Side-chain replacements in a minibinder against a LytTR family regulator

The starting design is a helical minibinder of 78 residues, modelled with its second and third helices against a LytTR family transcriptional regulator from Prevotella sp. P2-180. All the structures and binding outcomes described here come from computation, and none has been measured.

The target sequence, which may be one domain of the protein: MQTNISFSTYNEMYIVDCEKVIYLEADDHYTHVHYLTGAHFMVPFGLSEVMSSVDNVLSNDSFLLRLGRKYVVNLRAVFHVNTVKQVLVLSDNHGNSYSLNLPKATLRQLIDIMSEKTAHRQV

The starting binder: QNITLEELMAFIEQQEGRRPSVYLYIKPLIADAEEEVEEYKGGEETKAQLHRRLAREILADMREVLGDDPAFRAFVAQ

Modelled complex:
Amino acid sequence: MQTNISFSTYNEMYIVDCEKVIYLEADDHYTHVHYLTGAHFMVPFGLSEVMSSVDNVLSNDSFLLRLGRKYVVNLRAVFHVNTVKQVLVLSDNHGNSYSLNLPKATLRQLIDIMSEKTAHRQV
Amino acid sequence: QNITLEELMAFIEQQEGRRPSVYLYIKPLIADAEEEVEEYKGGEETKAQLHRRLAREILADMREVLGDDPAFRAFVAQ
């Protein structure tokens, strides 16, 4: 099963393992890559370009979802969603958490998606 | 030039089956913009100016992820 995407510039190649990604963050024409292992690096490709490559590799079983203009998020890492405070909390494999600020409608959509994908109990 | 948030939503709703990743990304952006217009409290922009600015921003987001998609180009050309 191939989940690697690659990007080339004139003198460089970047190889990203989608299975390791906890989230991606837009930075103008660059993308920050955050791995579940805690590794962090940048690729010189904008988030829309990177997400296009992710979609080609993962197709219809994508666990990476674009949430707002700034982020792509690993749905398997989602810990807490708060629409009022507009915060998404992700948890990695090393006891760290990451708080991302996201628009309300984006978070409402995420709640609906997660409700379909998990053993959900509504109080 | 005057594509509305309603027209953008109608277009993106048609993309769910064909371009699900784009649909999931864009639809909430439109929803947030609709809420911002609905909650308009005045300011330097009029409500109509706010609507146009938000619609243009979302159209730019759509152009970035749809590119030369024939349905999108036809939608914009009308």

Helix 2 supplies most of the interface. Its Ser21 hydrogen bonds to target Asp55, Leu24 lies against target Leu65 and Gln109, and Tyr25 rests on target Arg66, Gly68 and Arg69, with a hydrogen bond to Arg66. Further along the binder, Pro28 and Asp32 meet the target helix that carries Ala105, while Leu29 leans on target Arg69. From helix 3, Asp61 forms a salt bridge with the same arginine, and Glu64 hydrogen bonds to target Ser48. Each design below makes one replacement in the parent sequence, meaning the best binder so far, and is compared with it.

1. Glutamate goes in place of Arg52, a helix 3 residue that makes no lasting contact with the target. Predicted binding is much weaker, and the parent sequence stays. The binder can no longer be placed reliably on the target. Reversing a charge might disturb the binder's own electrostatics in this sequence, but the interface contacts offer no explanation.

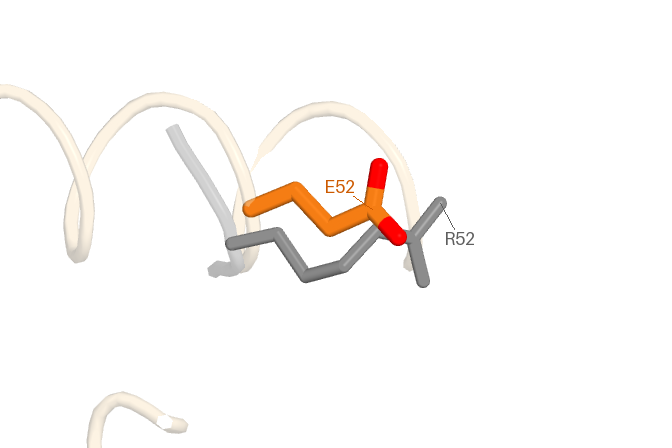
Glutamate in place of Arg52, with the old side chain gray and the new one orange; target residues, blue in these close-ups, are here too distant to draw. In every panel, a dashed line is a polar contact in that particular model; some don't hold up in repeat predictions, and the text doesn't count them.

2. This design has tyrosine in place of Gln15, which sits in helix 1 and does not engage the target. The replacement is predicted to strengthen binding, and the design becomes the parent sequence. Tyr15 makes no persistent target contact either, so any benefit is presumably indirect, perhaps through the binder's own fold.

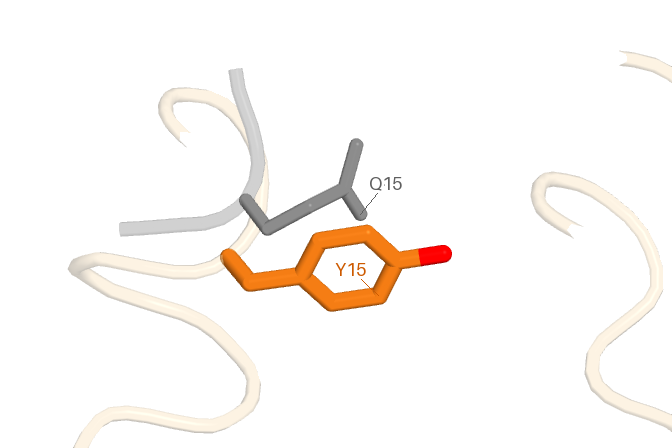
Tyrosine in place of Gln15, with no target residue near enough to show.

3. Glutamate goes in place of Asp61, the helix 3 residue that lies against target Arg69 and pairs with its charge. The modelled interaction gets far weaker, and Asp61 is kept. No dependable bound arrangement emerges. Since the charge is unchanged, the likely difficulty is geometric: an extra methylene adds flexibility and may carry the carboxylate beyond the spot where it best meets the arginine.

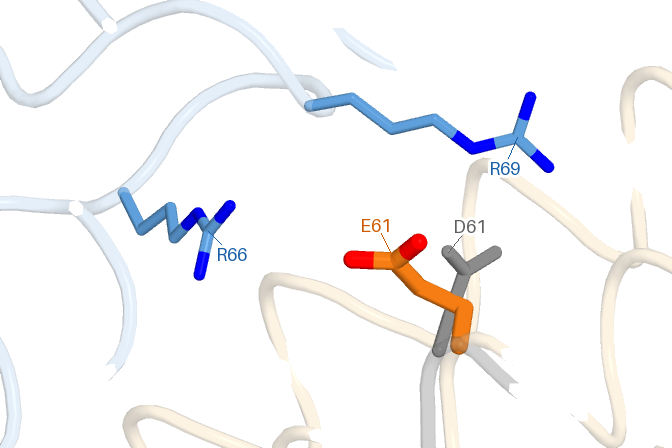
Glutamate in place of Asp61, beside target Arg66 and Arg69.

4. Proline stands in place of Leu24 in helix 2. In the parent sequence, this leucine nestles against target Leu65, Gln109 and Ile113, and its backbone hydrogen bonds to Gln109. The predicted effect is strongly negative, and the binder's position on the target becomes uncertain. Proline cannot reach across the hydrophobic patch as leucine does, and it lacks the amide hydrogen used in helical bonding, so both packing and backbone shape may suffer.

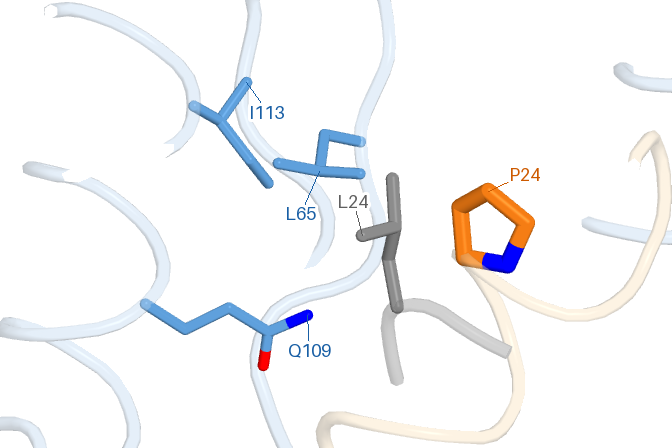
Proline in place of Leu24, with target Leu65, Gln109 and Ile113.

5. Here leucine is in place of Tyr25, whose ring extends from helix 2 over target Arg66, Gly68 and Arg69. This is predicted to weaken binding greatly, and no well-defined complex results. A flat aromatic ring suits a surface made of arginine side chains and the exposed backbone of a glycine. The shorter, branched leucine probably cannot cover it, hydrophobic though it is.

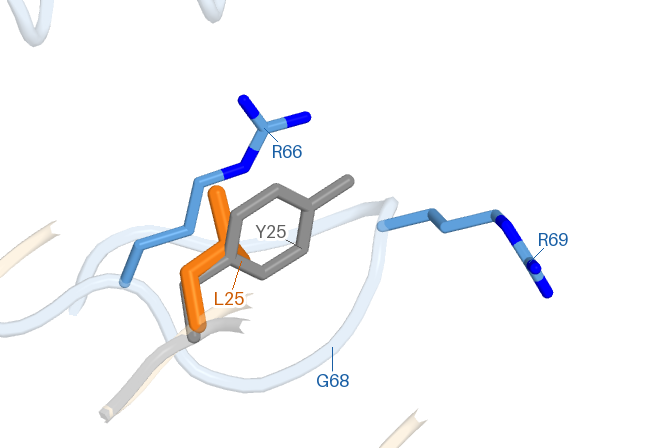
Leucine in place of Tyr25, laid onto the earlier design's pose, with target Arg66, Gly68 and Arg69.

6. Aspartate goes in place of Leu29, the helix 2 residue resting on target Arg69. Predicted binding is far weaker, and the model finds no convincing way to seat the binder. An acid beside an arginine could form a salt bridge, but arginine also has a hydrocarbon stem, and leucine probably provides nonpolar cover for it. Aspartate would remove that cover and be costly to strip of water.

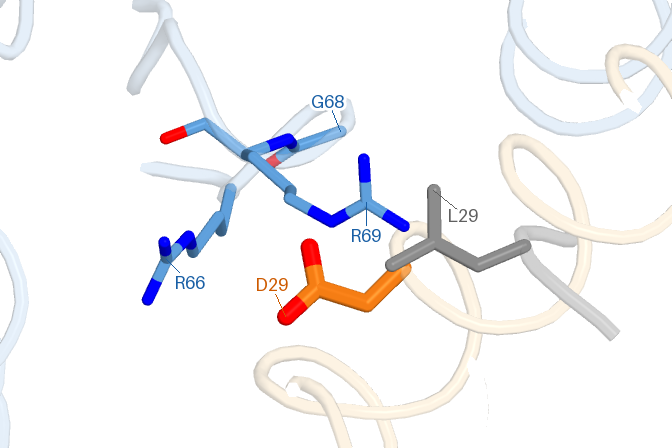
Aspartate in place of Leu29, near target Arg66, Gly68 and Arg69.

7. This design puts alanine in place of Tyr25, the residue covering target Arg66, Gly68 and Arg69. The modelled interaction gets much weaker, with no trustworthy placement of the binder. Alanine is very comfortable in a helix, so the loss more likely reflects the missing ring, whose broad contact a methyl group cannot supply.

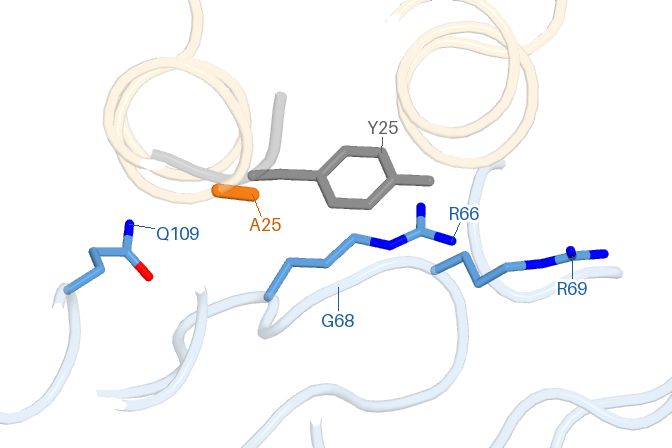
Alanine in place of Tyr25, with target Arg66, Gly68, Arg69 and Gln109.

8. Proline goes in place of Ser21, which hydrogen bonds to target Asp55 from the beginning of helix 2. The predicted effect is large and negative. Pro21 still touches Asp55, but the hydrogen bond is gone. Proline has nothing to donate to a carboxylate, which suggests that the serine's value lies in its polar bond more than in the space it fills.

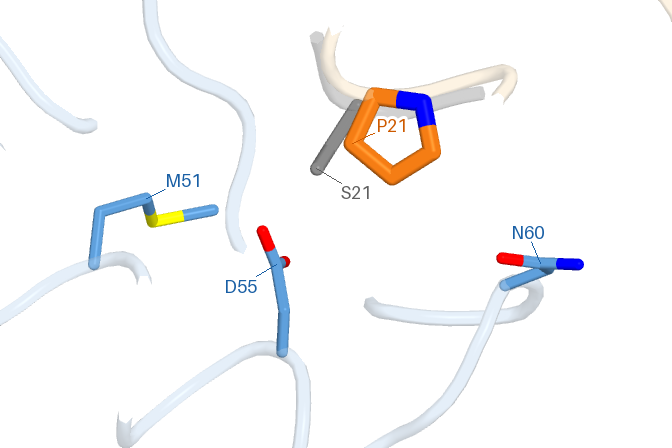
Proline in place of Ser21, near target Met51, Asp55 and Asn60.

9. Serine stands in place of Glu64, a helix 3 residue that both lies against target Ser48 and hydrogen bonds to it. The replacement is predicted to weaken binding, so the glutamate stays. Ser64 retains a hydrogen bond to Ser48 but loses the packing. The longer side chain seems to contribute through its reach and surface as well as its polar tip, and its charge may also matter.

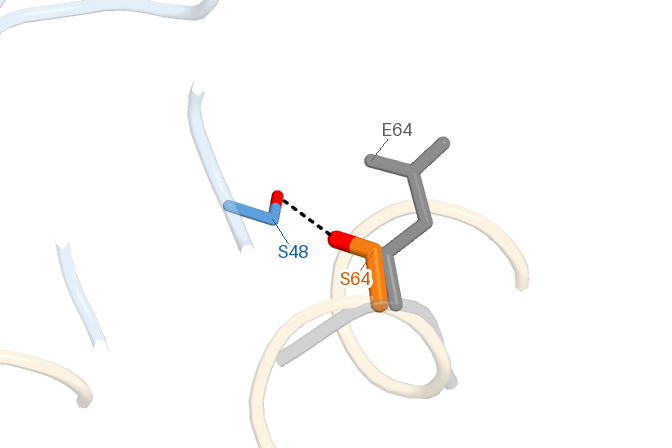
Serine in place of Glu64, opposite target Ser48.

10. Aspartate goes in place of Leu24, which contacts target Leu65, Gln109 and Ile113. Predicted binding is much weaker. Asp24 still meets Leu65 and hydrogen bonds to Gln109, but it no longer packs against Gln109 or Ile113. A polar bond apparently does not repay the cost of losing that cover and setting a charge beside hydrophobic side chains.

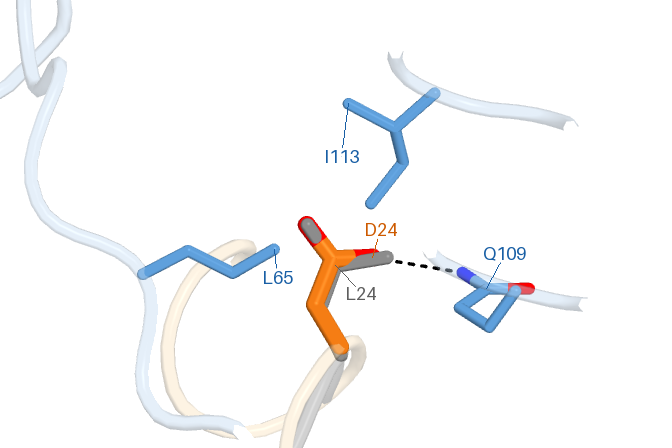
Aspartate in place of Leu24, among target Leu65, Gln109 and Ile113.

11. This design carries glutamine in place of Leu29, the neighbour of target Arg69. The predicted effect is strongly negative. Gln29 stays against the arginine and even adds a hydrogen bond to it, so the contacts alone do not account for the result. As with aspartate, the likeliest reading is that this position prefers a nonpolar group, since an amide must give up bonds to water to make one at the interface.

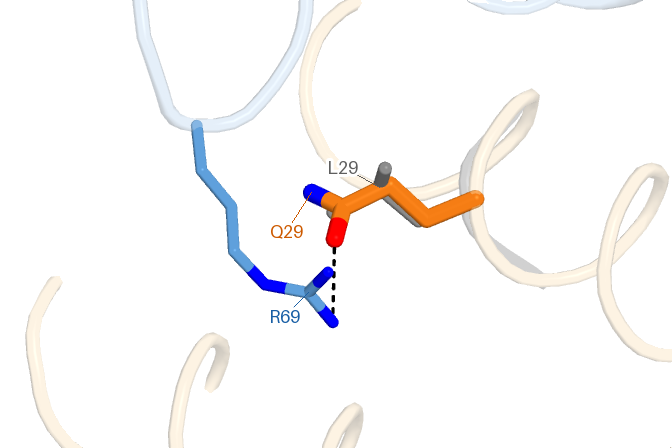
Glutamine in place of Leu29, beside target Arg69.

12. Methionine goes in place of Glu57, which only grazes target Arg69 from helix 3. Predicted binding is essentially unchanged, and the parent sequence is retained. Met57 brushes the arginine just as lightly. Removing the acid has little consequence, which suggests that this peripheral glutamate is not an important charge partner for Arg69.

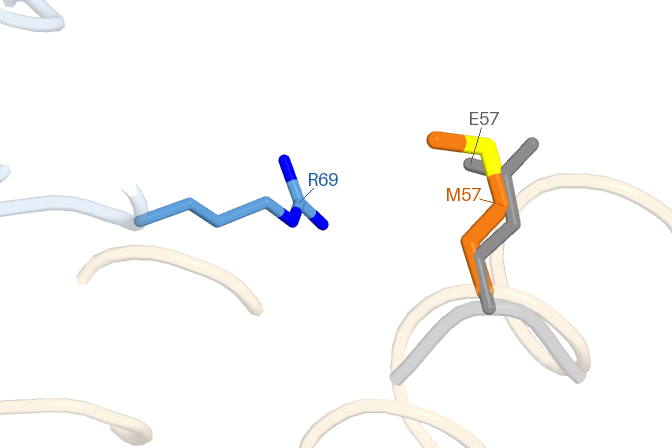
Methionine in place of Glu57, with target Arg69.

13. Tryptophan stands in place of Glu35, a helix 2 residue that forms a salt bridge with target Arg108 in the parent sequence. The modelled interaction gets far weaker, and the complex is no longer clearly defined. Although tryptophan can stack on arginine, here it removes a charge pair and adds a bulky ring, and either change could be responsible.

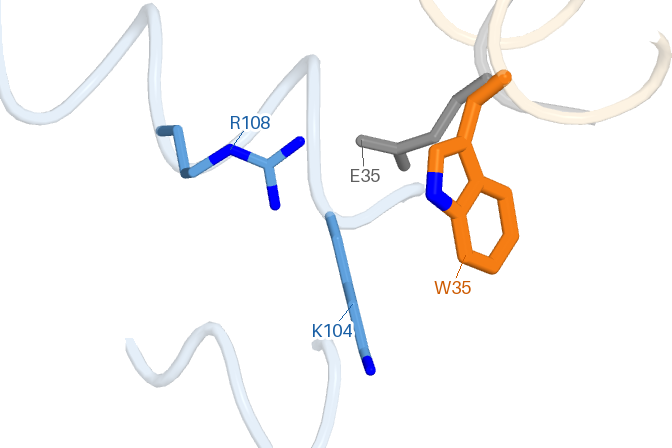
Tryptophan in place of Glu35, near target Lys104 and Arg108.

14. Asparagine goes in place of Leu29, where the binder presses on target Arg69. This is predicted to weaken binding sharply, leaving the binder without a reliable position. Asparagine is close to leucine in size, but it is polar and less suited to a helix. Together with aspartate and glutamine, it points to leucine's hydrophobic character as the useful property.

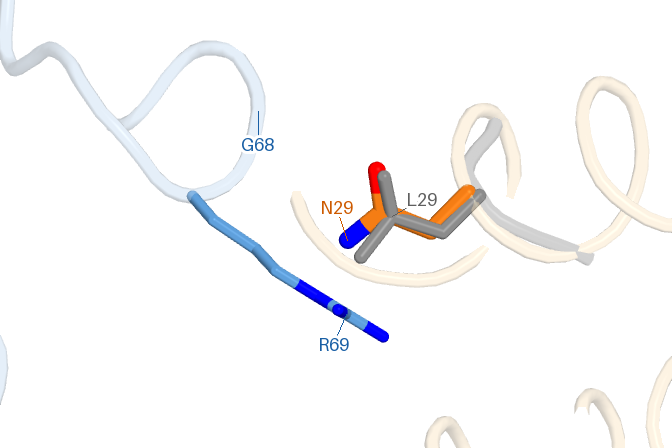
Asparagine in place of Leu29, with target Gly68 and Arg69.

15. Here lysine is in place of Asp32, the helix 2 residue that touches target Ala105 and hydrogen bonds to its backbone. Predicted binding is far weaker, and no credible docking is found. Ala105 lies near the start of a target helix, where free backbone amides welcome a carboxylate. Lysine cannot accept such a bond, and it may also be repelled by target Lys104 and Arg108.

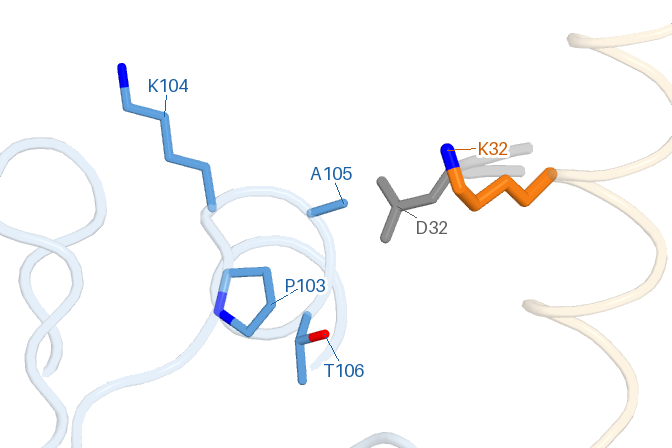
Lysine in place of Asp32, by target Pro103, Lys104, Ala105 and Thr106.

16. Methionine goes in place of Glu64, the packing and hydrogen-bonding partner of target Ser48. The predicted effect is heavily negative, and how the binder would sit is left unresolved. Methionine offers similar length but little hydrogen bonding. Serine, which keeps the bond, costs less, so the polar interaction may be the more important part of what glutamate provides.

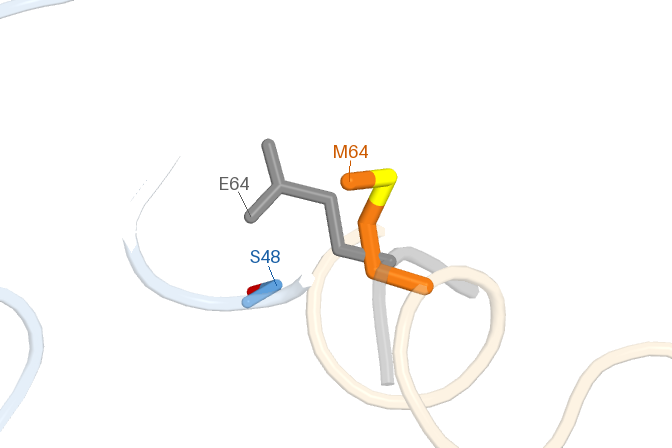
Methionine in place of Glu64, next to target Ser48.

17. This design has histidine in place of Tyr25, which lies across target Arg66, Gly68 and Arg69. The modelled interaction gets much weaker, with no settled binding mode. Histidine is aromatic, but its ring is smaller and more polar. Taken with leucine and alanine, this suggests that the site needs the breadth and reach of tyrosine.

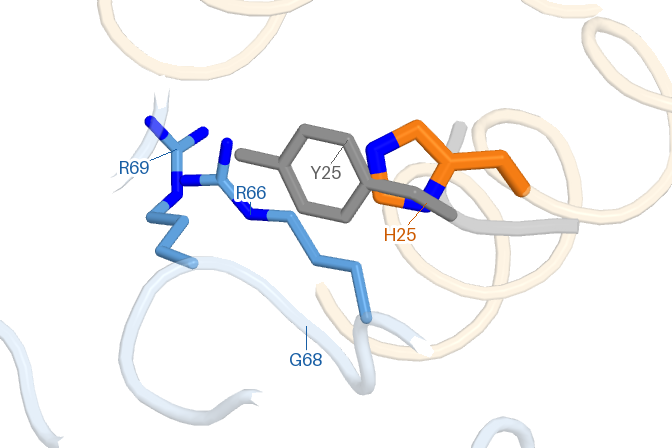
Histidine in place of Tyr25, with target Arg66, Gly68 and Arg69.

18. Glycine goes in place of Pro28, which sits within helix 2 against target Ala105, Thr106 and Gln109. Predicted binding is stronger, and this design, which also carries Tyr15, becomes the parent sequence. Gly28 only skims Thr106 and Gln109, but its neighbours gain. Binder Leu29 now reaches target Gly68, and binder Asp32 meets target Pro103 and hydrogen bonds to the backbone of Thr106, while binder Leu24 gives up its packing against Gln109. Glycine is usually unfavourable in a helix, but removing the proline ring may relieve a distortion or let the helix settle closer to the target.

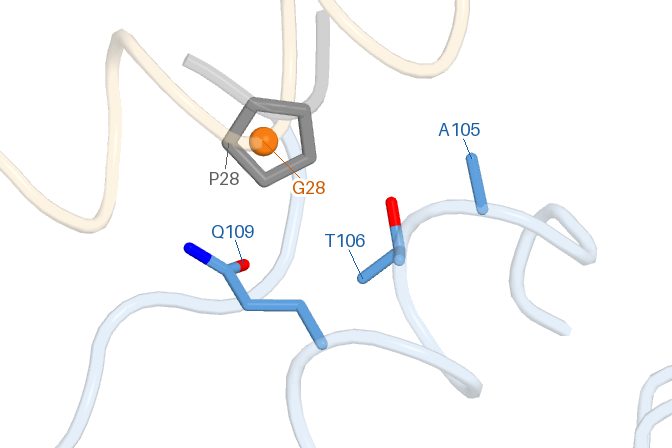
Glycine in place of Pro28, facing target Ala105, Thr106 and Gln109.

19. Glutamate goes in place of Arg52, now in the parent sequence with Tyr15 and Gly28, where the arginine still has no lasting target contact. Predicted binding is about the same, and Arg52 is kept. Glu52 does not engage the target either. The same replacement is very damaging in the starting design, so its effect depends on the surrounding sequence. The improved binder may simply be more tolerant, though these designs cannot say whether Tyr15, Gly28 or both are responsible.

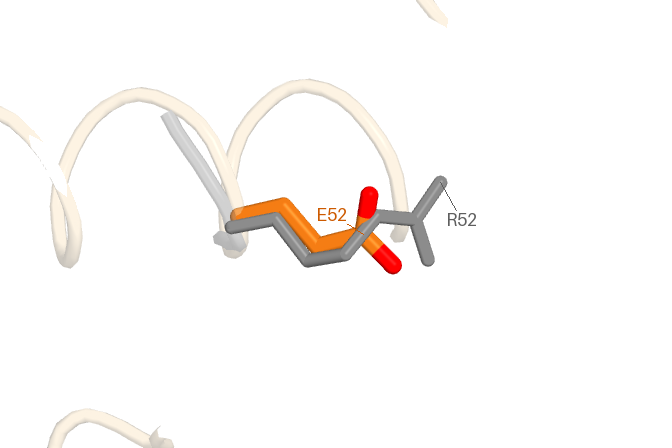
Glutamate in place of Arg52, with no target residue within drawing range.

The best design overall has tyrosine in place of Gln15 and glycine in place of Pro28. Its predicted binding is far stronger than that of the starting design, and its interface is modelled with confidence.

Its sequence: QNITLEELMAFIEQYEGRRPSVYLYIKGLIADAEEEVEEYKGGEETKAQLHRRLAREILADMREVLGDDPAFRAFVAQ

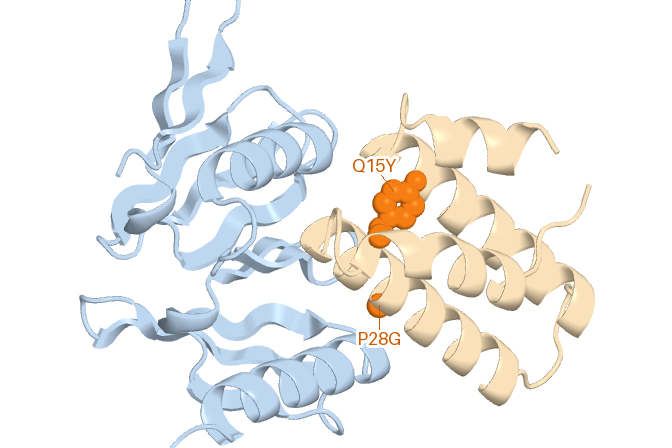
The whole final complex, with the target pale blue, the binder pale orange and the replacements Tyr15 and Gly28 marked by orange spheres.

Against this target, the predictions favor a binder that fits closely around the stretch from target Arg66 to Arg69. That calls for a tyrosine ring at binder position 25, a nonpolar leucine at 29 and a short acid at 61, where even glutamate is poorly tolerated. A second hydrophobic anchor, binder Leu24, covers target Leu65 and Ile113. Polar binder residues complete the interface: Ser21 bonds to target Asp55, Asp32 to the target backbone at Ala105 and Thr106, Glu35 pairs with target Arg108, and the long, polar Glu64 reaches target Ser48.

The predictions also favor glycine over proline at binder position 28, apparently for the contacts its neighbours gain, and tyrosine at 15, for reasons the interface does not reveal. Position 57 tolerates methionine, whereas a charge reversal at 52 is risky in some sequences despite lying outside the interface. The changes they argue against are polar groups at the two leucines, smaller side chains at 25, proline at 21 or 24, and loss of the acids at 32, 35 and 64. A new hydrogen bond is not, in these models, enough reason to give up a well-placed hydrophobic side chain.